How can a small helical protein grip a surface that mixes hydrophobic side chains with charged groups and exposed backbone? That is the problem posed by this site on an ArsR family transcriptional regulator from Thiomonas, approached here with a 68-residue minibinder. All structures and binding effects below are computed predictions, and none has been measured.

Target sequence: MHHELPFSSGADRRARATGKLRSTDEDDVAAVFEAAAELFAALSSPMRLSIVCHLREQDMNVQQIANRIGSSQPNTSLHLRQLHQIGIVDRSRSGQSVTYRIRNTFVADLCKIVCPGH

Starting binder: QPKLSESERRLAFIIFAGVDFLAFKLAKEGDIKGAIRLLESFKEDFEKAGQYEYAKILESILKELKSQ

A model of the two together, with the target as the first chain:
């Protein structure tokens, strides 16, 4: 019954109670699972998953992506905006067109596993 | 070399996804030191667990963040 002294126990108890002091491993793990769930929710669309898989092969503009996934440009733009807002993809100007690319390291690695041909 | 169980690989995959994304969110919010602390902590955990490929990826992200 002496695995925790009152003084050290008090500091540990306060850290757990606030949840926002210098984090413990438990607080970090909880935040990590919350972040993973948020990322997976963003990828839970067949359309968005297909977009990221094609962008793993090649950076593309909206017209190229729409052609590859068999969707309209307006629908493709909607999904690209959602992916861009959460930070899964980024974009750059190349001449007169905007080119999209994967930014998130995990999504790039996930595509190696789930997307055939790579 | 110790072999990792399937459940260990599945857990490492989920943890890596969350660490990578949480670090990105922290950095985007301007909390670069928080992102570095998180990445260093989990890189060490991955090394101890024998998940060297994930640890290598986290080290690459750390080098990029620290060079800013």
């Amino acid at each position: 019954m002496h695995h925790e002294l009152p003084f050290s126990s008090g500091a540990d108890r306060r850290a757990r109670a606030t949840g926002k002091l210098r984090s413990t491993d438990e607080d970090d793990v909880a935040a990590v699972f919350e972040a993973a769930a948020e990322l997976f929710a963003a990828l839970s669309s067949p359309m968005r998953l297909s977009i990221v898989c094609h962008l793993r092969e090649q950076d593309m503009n909206v017209q190229q992506i729409a052609n590859r996934i068999g969707s309209s440009q307006p629908n493709t733009s909607l999904h690209l905006r959602q992916l861009h807002q959460i930070g899964i993809v980024d974009r750059s100007r190349s001449g007169q067109s905007v080119t999209y690319r994967i930014r998130n390291t995990f999504v790039a690695d996930l595509c190696k596993i789930v997307c055939p041909g790579h | 070399q110790p072999k990792l169980s399937e459940s260990e690989r599945r857990l490492a995959f989920i943890i890596f996804a969350g660490v990578d994304f949480l670090a990105f969110k922290l950095a985007k919010e301007g909390d670069i030191k928080g992102a570095i602390r998180l990445l260093e902590s989990f890189k060490e955990d991955f090394e101890k667990a024998g998940q060297y490929e994930y640890a290598k990826i986290l080290e690459s992200i750390l080098k990029e963040l620290k060079s800013q």

The starting binder is the first lead, and its first helix supplies most of its contacts. Each candidate is made from the current lead and compared with it.

## Candidate 1

Give me a call on A17G/F42M: keep, cut, or indifferent?

Prediction: Cut; modelled binding worsens. In the current lead, binder A17 in helix 1 rests against target F40 and F106, while binder F42 in helix 2 meets target V32. The variant has no reliable pose. Glycine removes a packing methyl group and tends to loosen helices, and methionine replaces a rigid ring with a flexible chain, so either could be responsible.

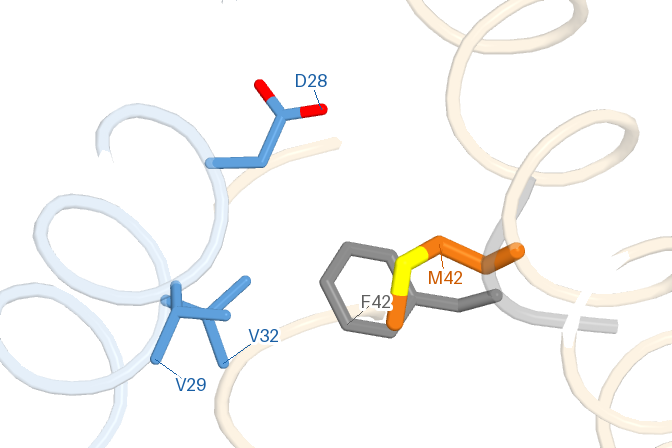
F42M overlaid on the earlier pose near target D28, V29 and V32, with the old side chain gray, the new one orange and target residues blue. Throughout, dashed lines are the polar contacts of just the one model drawn; the text counts only contacts that most of the models share.

## Candidate 2

Verdict on I15L/L22M?

Prediction: Detrimental. Binder I15 only grazes target V32 and F33, whereas binder L22 sits against target A31 and V32. The variant cannot be placed with confidence. Both mutations preserve hydrophobic character, which suggests that shape also matters at one or both positions.

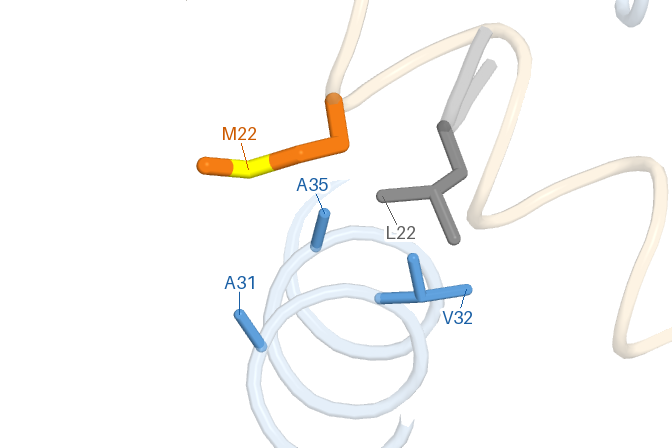
L22M beside target A31, V32 and A35.

## Candidate 3

Does the F21K/L22V variant weaken or strengthen the binder's association with the target?

Prediction: It is expected to weaken it. Binder F21 lies against target A35, E38, L39 and I86, next to the patch covered by binder L22. No dependable pose emerges. Lysine may bring charge into a largely hydrophobic spot, and the shorter valine may fall short of target A31 and V32.

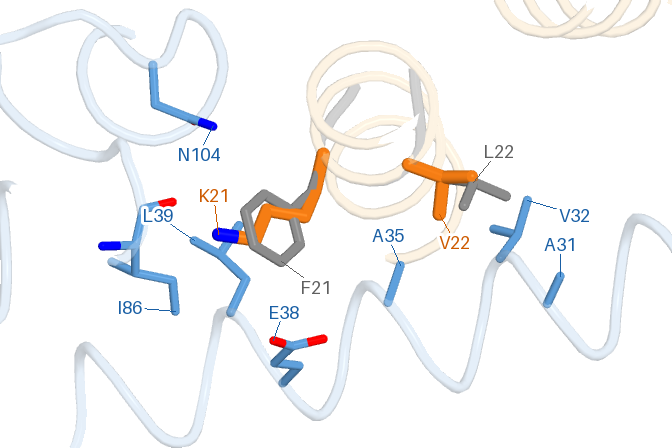
F21K/L22V overlaid on the earlier pose near target A31, V32, A35, E38, L39 and I86.

## Candidate 4

Could D20E give the binder a tighter hold on the target?

Prediction: Yes, a tighter modelled hold, and this becomes the current lead. Binder D20 touches target F106 and hydrogen-bonds to its backbone. E20 keeps that bond, adds bonds to the backbone and side chain of target T105, and lies along N104 and T105. The pose adjusts, bringing binder F24 against target I86. Since the charge is unchanged, the likely advantage is reach: an extra methylene lets the carboxylate meet more donors.

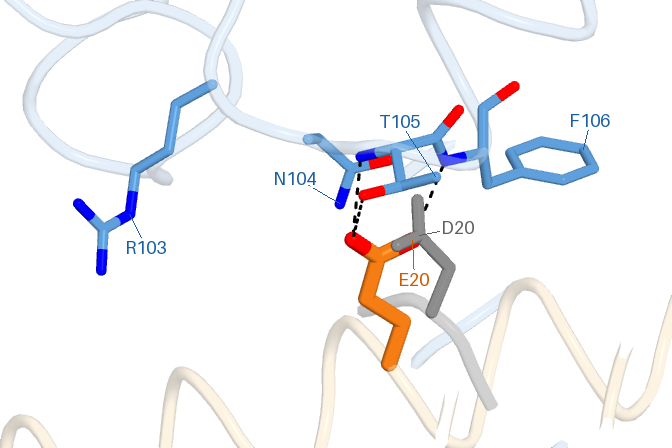
D20E beside target R103, N104, T105 and F106.

## Candidate 5

Give me a call on G18D: keep, cut, or indifferent?

Prediction: Cut; computed binding worsens sharply. Binder G18, in helix 1, lightly brushes target V32, A35 and A36, and the D18 variant finds no convincing pose. Light contact need not mean spare room. Glycine probably lets the helices approach closely, whereas aspartate would force bulk and charge against a nonpolar surface.

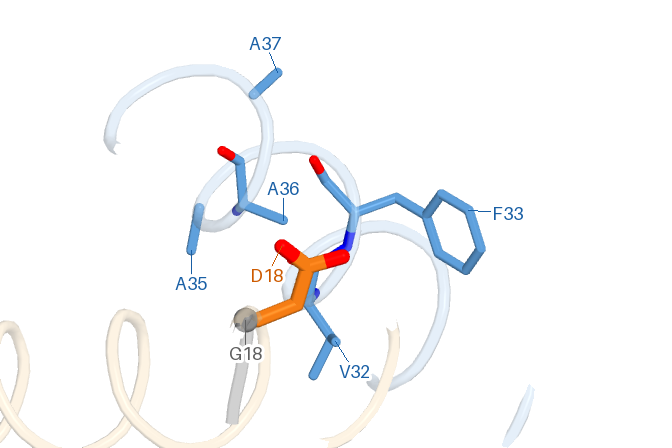
G18D overlaid on the earlier pose near target V32, A35 and A36.

## Candidate 6

Verdict on F16R/G18V?

Prediction: Strongly detrimental. The variant, which has no trustworthy pose, gives up the binder ring that rests on target F106 and adds a branched side chain facing target V32, A35 and A36. Crowding at position 18 would fit the G18D result, although F16R may share the blame.

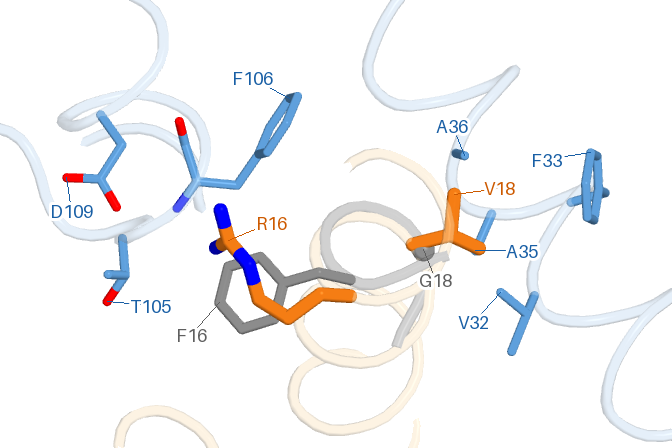
F16R/G18V overlaid on the earlier pose near target V32, A35, A36 and F106.

## Candidate 7

Does E20W/F24Q weaken or strengthen the association?

Prediction: It weakens the modelled association. Binder W20 touches target N104 and F106 and hydrogen-bonds to N104, but loses glutamate's bonds to T105 and F106. Binder Q24 only skims target I86, G87 and R103, which F24 covers. The binder shifts, gaining contacts with target L110, F40 and D28 while its I57 leaves target T105. The new packing apparently cannot repay the losses.

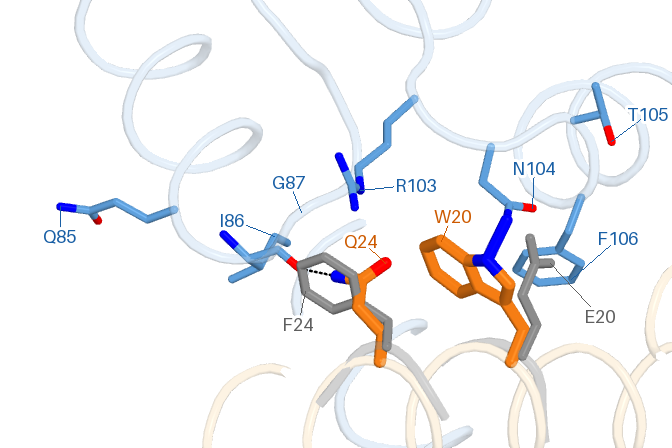
E20W/F24Q beside target I86, G87 and R103 through F106.

## Candidate 8

Could F24I give the binder a tighter hold?

Prediction: No, the computed hold stays similar, and the current lead keeps F24. Binder I24 still meets target G87 but no longer I86 or R103, and in the shifted pose binder K28 loses its hydrogen bond to the backbone of target Q85. The contacts do not explain why these losses cost so little.

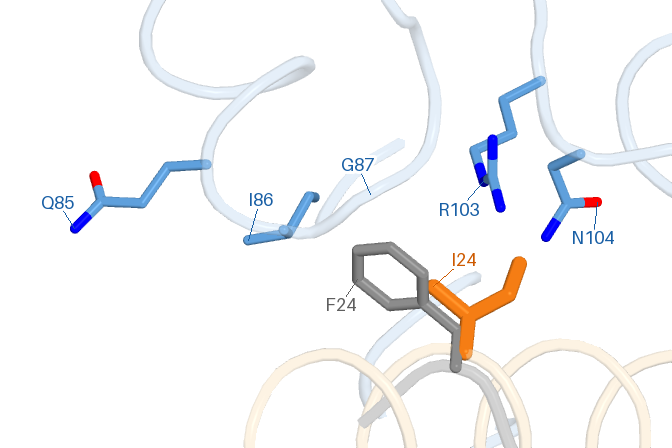
F24I beside target Q85, I86, G87 and R103.

## Candidate 9

Give me a call on E20H/L22T: keep, cut, or indifferent?

Prediction: Cut; expected binding is far worse. No pose is credible, so only the old contacts offer clues. Histidine is unlikely to reproduce the carboxylate's bonds to target T105 and F106, and threonine offers target A31 and V32 a smaller, more polar partner than leucine.

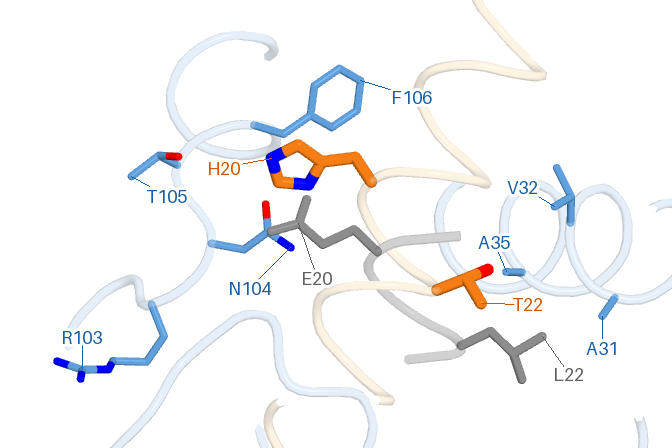
E20H/L22T beside target A31, V32, T105 and F106.

## Candidate 10

Verdict on F16I?

Prediction: Detrimental. Binder F16 leans on target F106, but I16 makes no lasting contact. As the pose moves, binder F13 also leaves target F106, and binder F24 leaves target I86 and G87, although helix 2 gains contacts with target D28 and V29. The ring at position 16 seems to help seat the first helix.

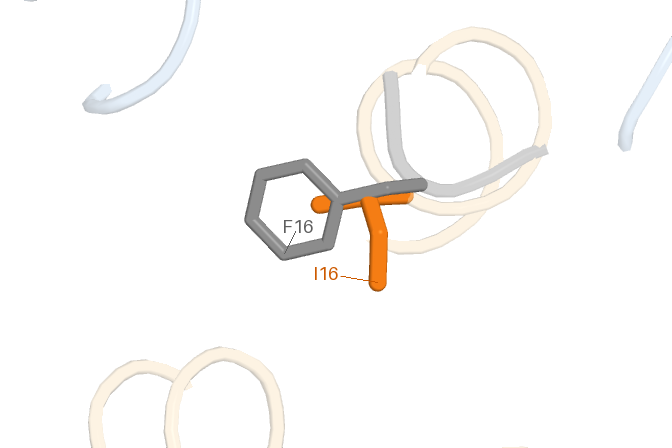
F16I with the old binder overlaid on the new pose and no target residue near enough to draw.

## Candidate 11

Does L11R/F21Q weaken or strengthen the association?

Prediction: It strengthens the computed association, and both mutations enter the current lead. Binder L11 touches target F33, whereas R11 has no steady partner. In a shifted pose, binder Q21 retains the packing against target A35 and L39, drops that against E38 and I86, and hydrogen-bonds to the I86 backbone. A neutral amide may suit this boundary between nonpolar side chains and exposed backbone, but its effect cannot be separated from that of L11R.

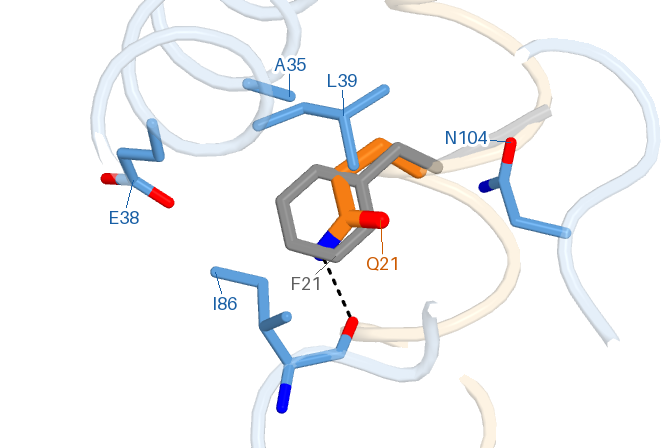
F21Q beside target A35, E38, L39 and I86.

## Candidate 12

Could V19R/F24Y give the binder a tighter hold?

Prediction: No, a far looser hold is expected. Binder V19 contacts target V32, and binder F24 covers target I86, G87 and R103. The variant's placement is uncertain. A long, charged arginine may suit V32 poorly, and tyrosine's hydroxyl may be hard to accommodate by the target's loops.

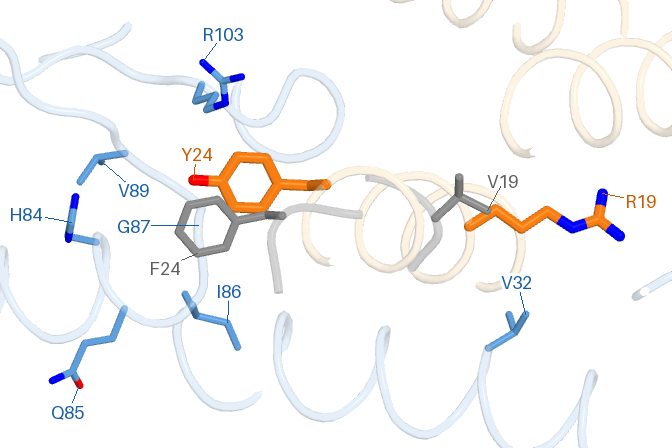
V19R/F24Y beside target V32, I86, G87 and R103.

## Candidate 13

Give me a call on V19T/S41K: keep, cut, or indifferent?

Prediction: Keep; modelled binding improves, making this the current lead. Binder S41 in helix 2 has no regular partner, but K41 forms a salt bridge with target D25. Binder T19 touches target V32 more lightly than valine does, while a shift settles binder I15 against it. Matching the target's acidic patch is a plausible source of the gain, though neither mutation is tested alone.

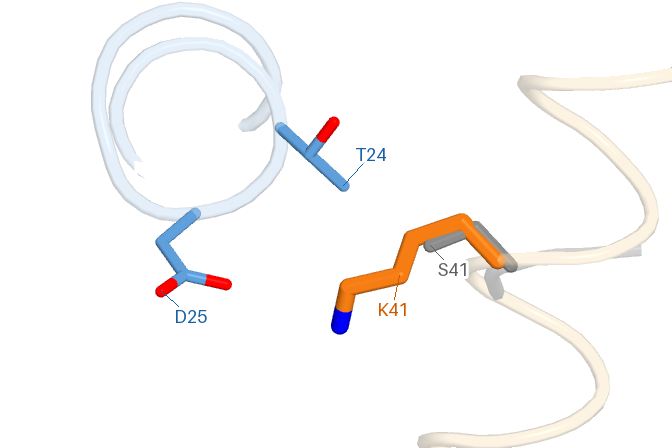
S41K beside target T24 and D25.

## Candidate 14

Verdict on L22W/F24Y?

Prediction: Strongly detrimental. Binder W22 keeps target A31 and V32 and also reaches D28, while binder Y24 keeps the partners of F24. Binder F42 loses target V29, but the contacts hardly explain so large a drop. Tryptophan's bulk or an unsatisfied tyrosine hydroxyl could contribute; both candidates carrying F24Y fare badly, yet neither isolates it.

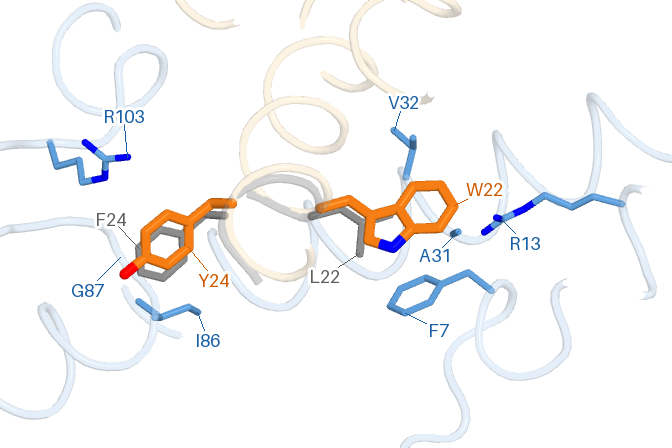
L22W/F24Y beside target A31, V32, I86, G87 and R103.

## Candidate 15

Does E20D/F24V weaken or strengthen the association?

Prediction: It greatly weakens the modelled association. Binder D20 still bonds to the backbone of target T105 and F106, but loses the T105 side-chain bond and the packing along N104 and T105. Binder V24 loses target I86. Binder Q21 gains a bond to target N104, while binder K28 loses its bond to target Q85. The result fits glutamate's earlier advantage, and the smaller valine may add to the cost.

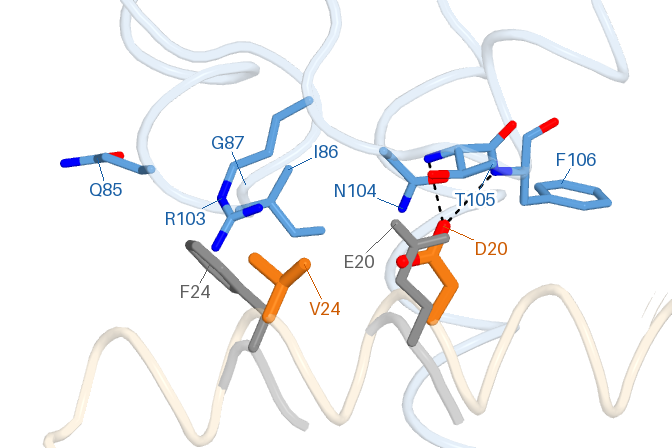
E20D/F24V beside target I86, G87 and R103 through F106.

## Candidate 16

Could G18I/K41S give the binder a tighter hold?

Prediction: No, the computed hold is much looser. Serine cannot form lysine's salt bridge with target D25, and isoleucine adds bulk facing target V32, A35 and A36. The variant has no reliable pose. Earlier leads dock with S41, so crowding at position 18 is the likelier cause.

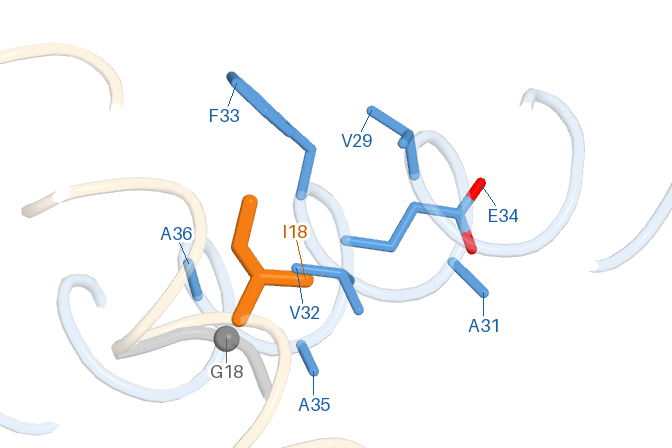
G18I overlaid on the earlier pose near target V32, F33, A35 and A36.

## Candidate 17

Give me a call on F13M/E53R: keep, cut, or indifferent?

Prediction: Keep; expected binding improves, and the current lead takes both mutations. Binder M13 contacts target F106, as F13 does. In helix 3, binder E53 has no persistent contact, whereas R53 forms a salt bridge with target D109, despite lying near the positive target K112. The attraction may outweigh that repulsion, though methionine could also contribute.

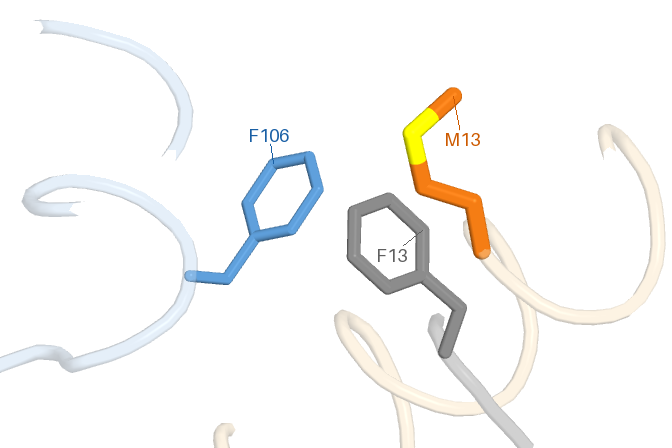
F13M beside target F106.

## Candidate 18

Verdict on F24W?

Prediction: Detrimental. Binder W24 still meets target G87 and R103, but the pose changes and the contact with target I86 disappears. Because F24I also loses I86 at little cost, the more likely trouble is fitting the larger indole ring against the target's loops.

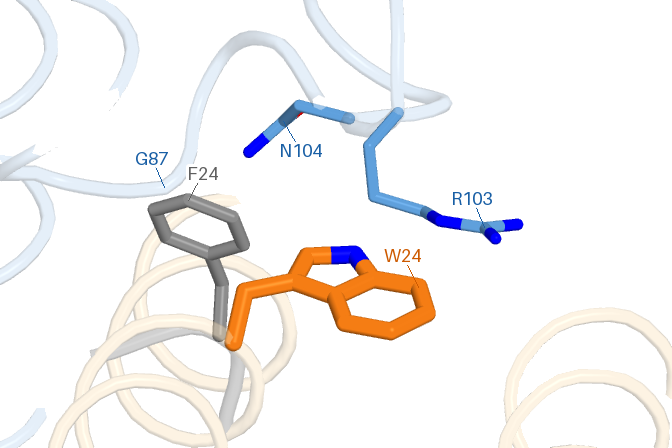
F24W near target G87, R103 and N104, with the old binder overlaid on the new pose.

## Candidate 19

Does G30T weaken or strengthen the association?

Prediction: It is expected to weaken it severely. Binder G30 lies in the loop after helix 1 with no stable target contact, and the variant cannot be confidently placed, so contacts offer no explanation. Glycine may permit a turn that branched threonine resists, keeping helices 1 and 2 aligned.

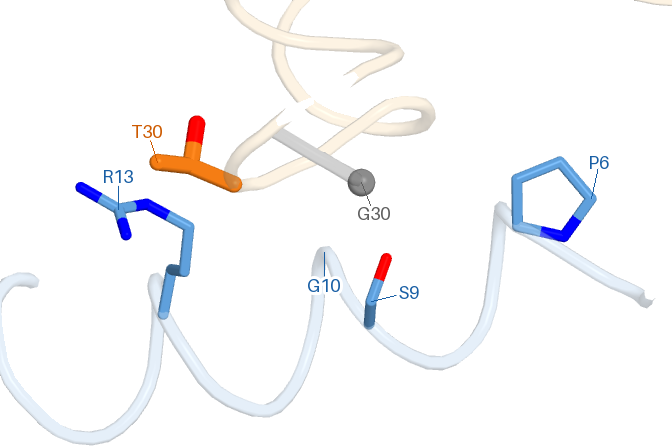
G30T overlaid on the earlier pose near target P6, S9, G10 and R13.

## What the target wants

The best design is candidate 17, which carries L11R/F13M/V19T/D20E/F21Q/S41K/E53R. It is predicted to bind far better than the start, with a confidently modelled interface.

Final binder: QPKLSESERRRAMIIFAGTEQLAFKLAKEGDIKGAIRLLEKFKEDFEKAGQYRYAKILESILKELKSQ

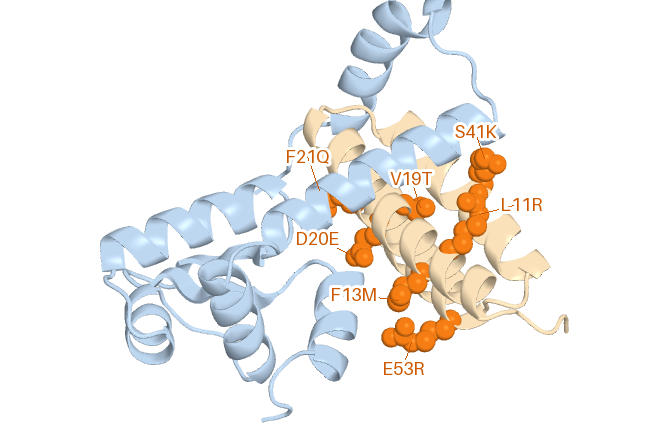
The final complex, with the target pale blue, the binder pale orange and side chains that differ from the start as orange spheres.

The predictions favor a closely fitted first helix that combines hydrophobic packing with hydrogen bonds to the target's backbone. Single mutations give the clearest support to binder E20, which reaches target T105 and F106, to binder F16 against target F106, and to binder G18 facing the target helix. At binder position 24, by target I86, G87 and R103, they favor phenylalanine, with isoleucine about as good.

Paired mutations suggest, less firmly, leucine at binder position 22 against target A31 and V32, and glutamine at 21 for the backbone of target I86. Around this core, the favored design meets acidic residues with positive ones: binder K25, R37, K41 and R53 pair with target E38, D28, D25 and D109, respectively.

The predictions argue against replacing the binder's glycines at 18 and 30, shortening E20 or exchanging it for a ring, removing the ring of F16, and enlarging F24.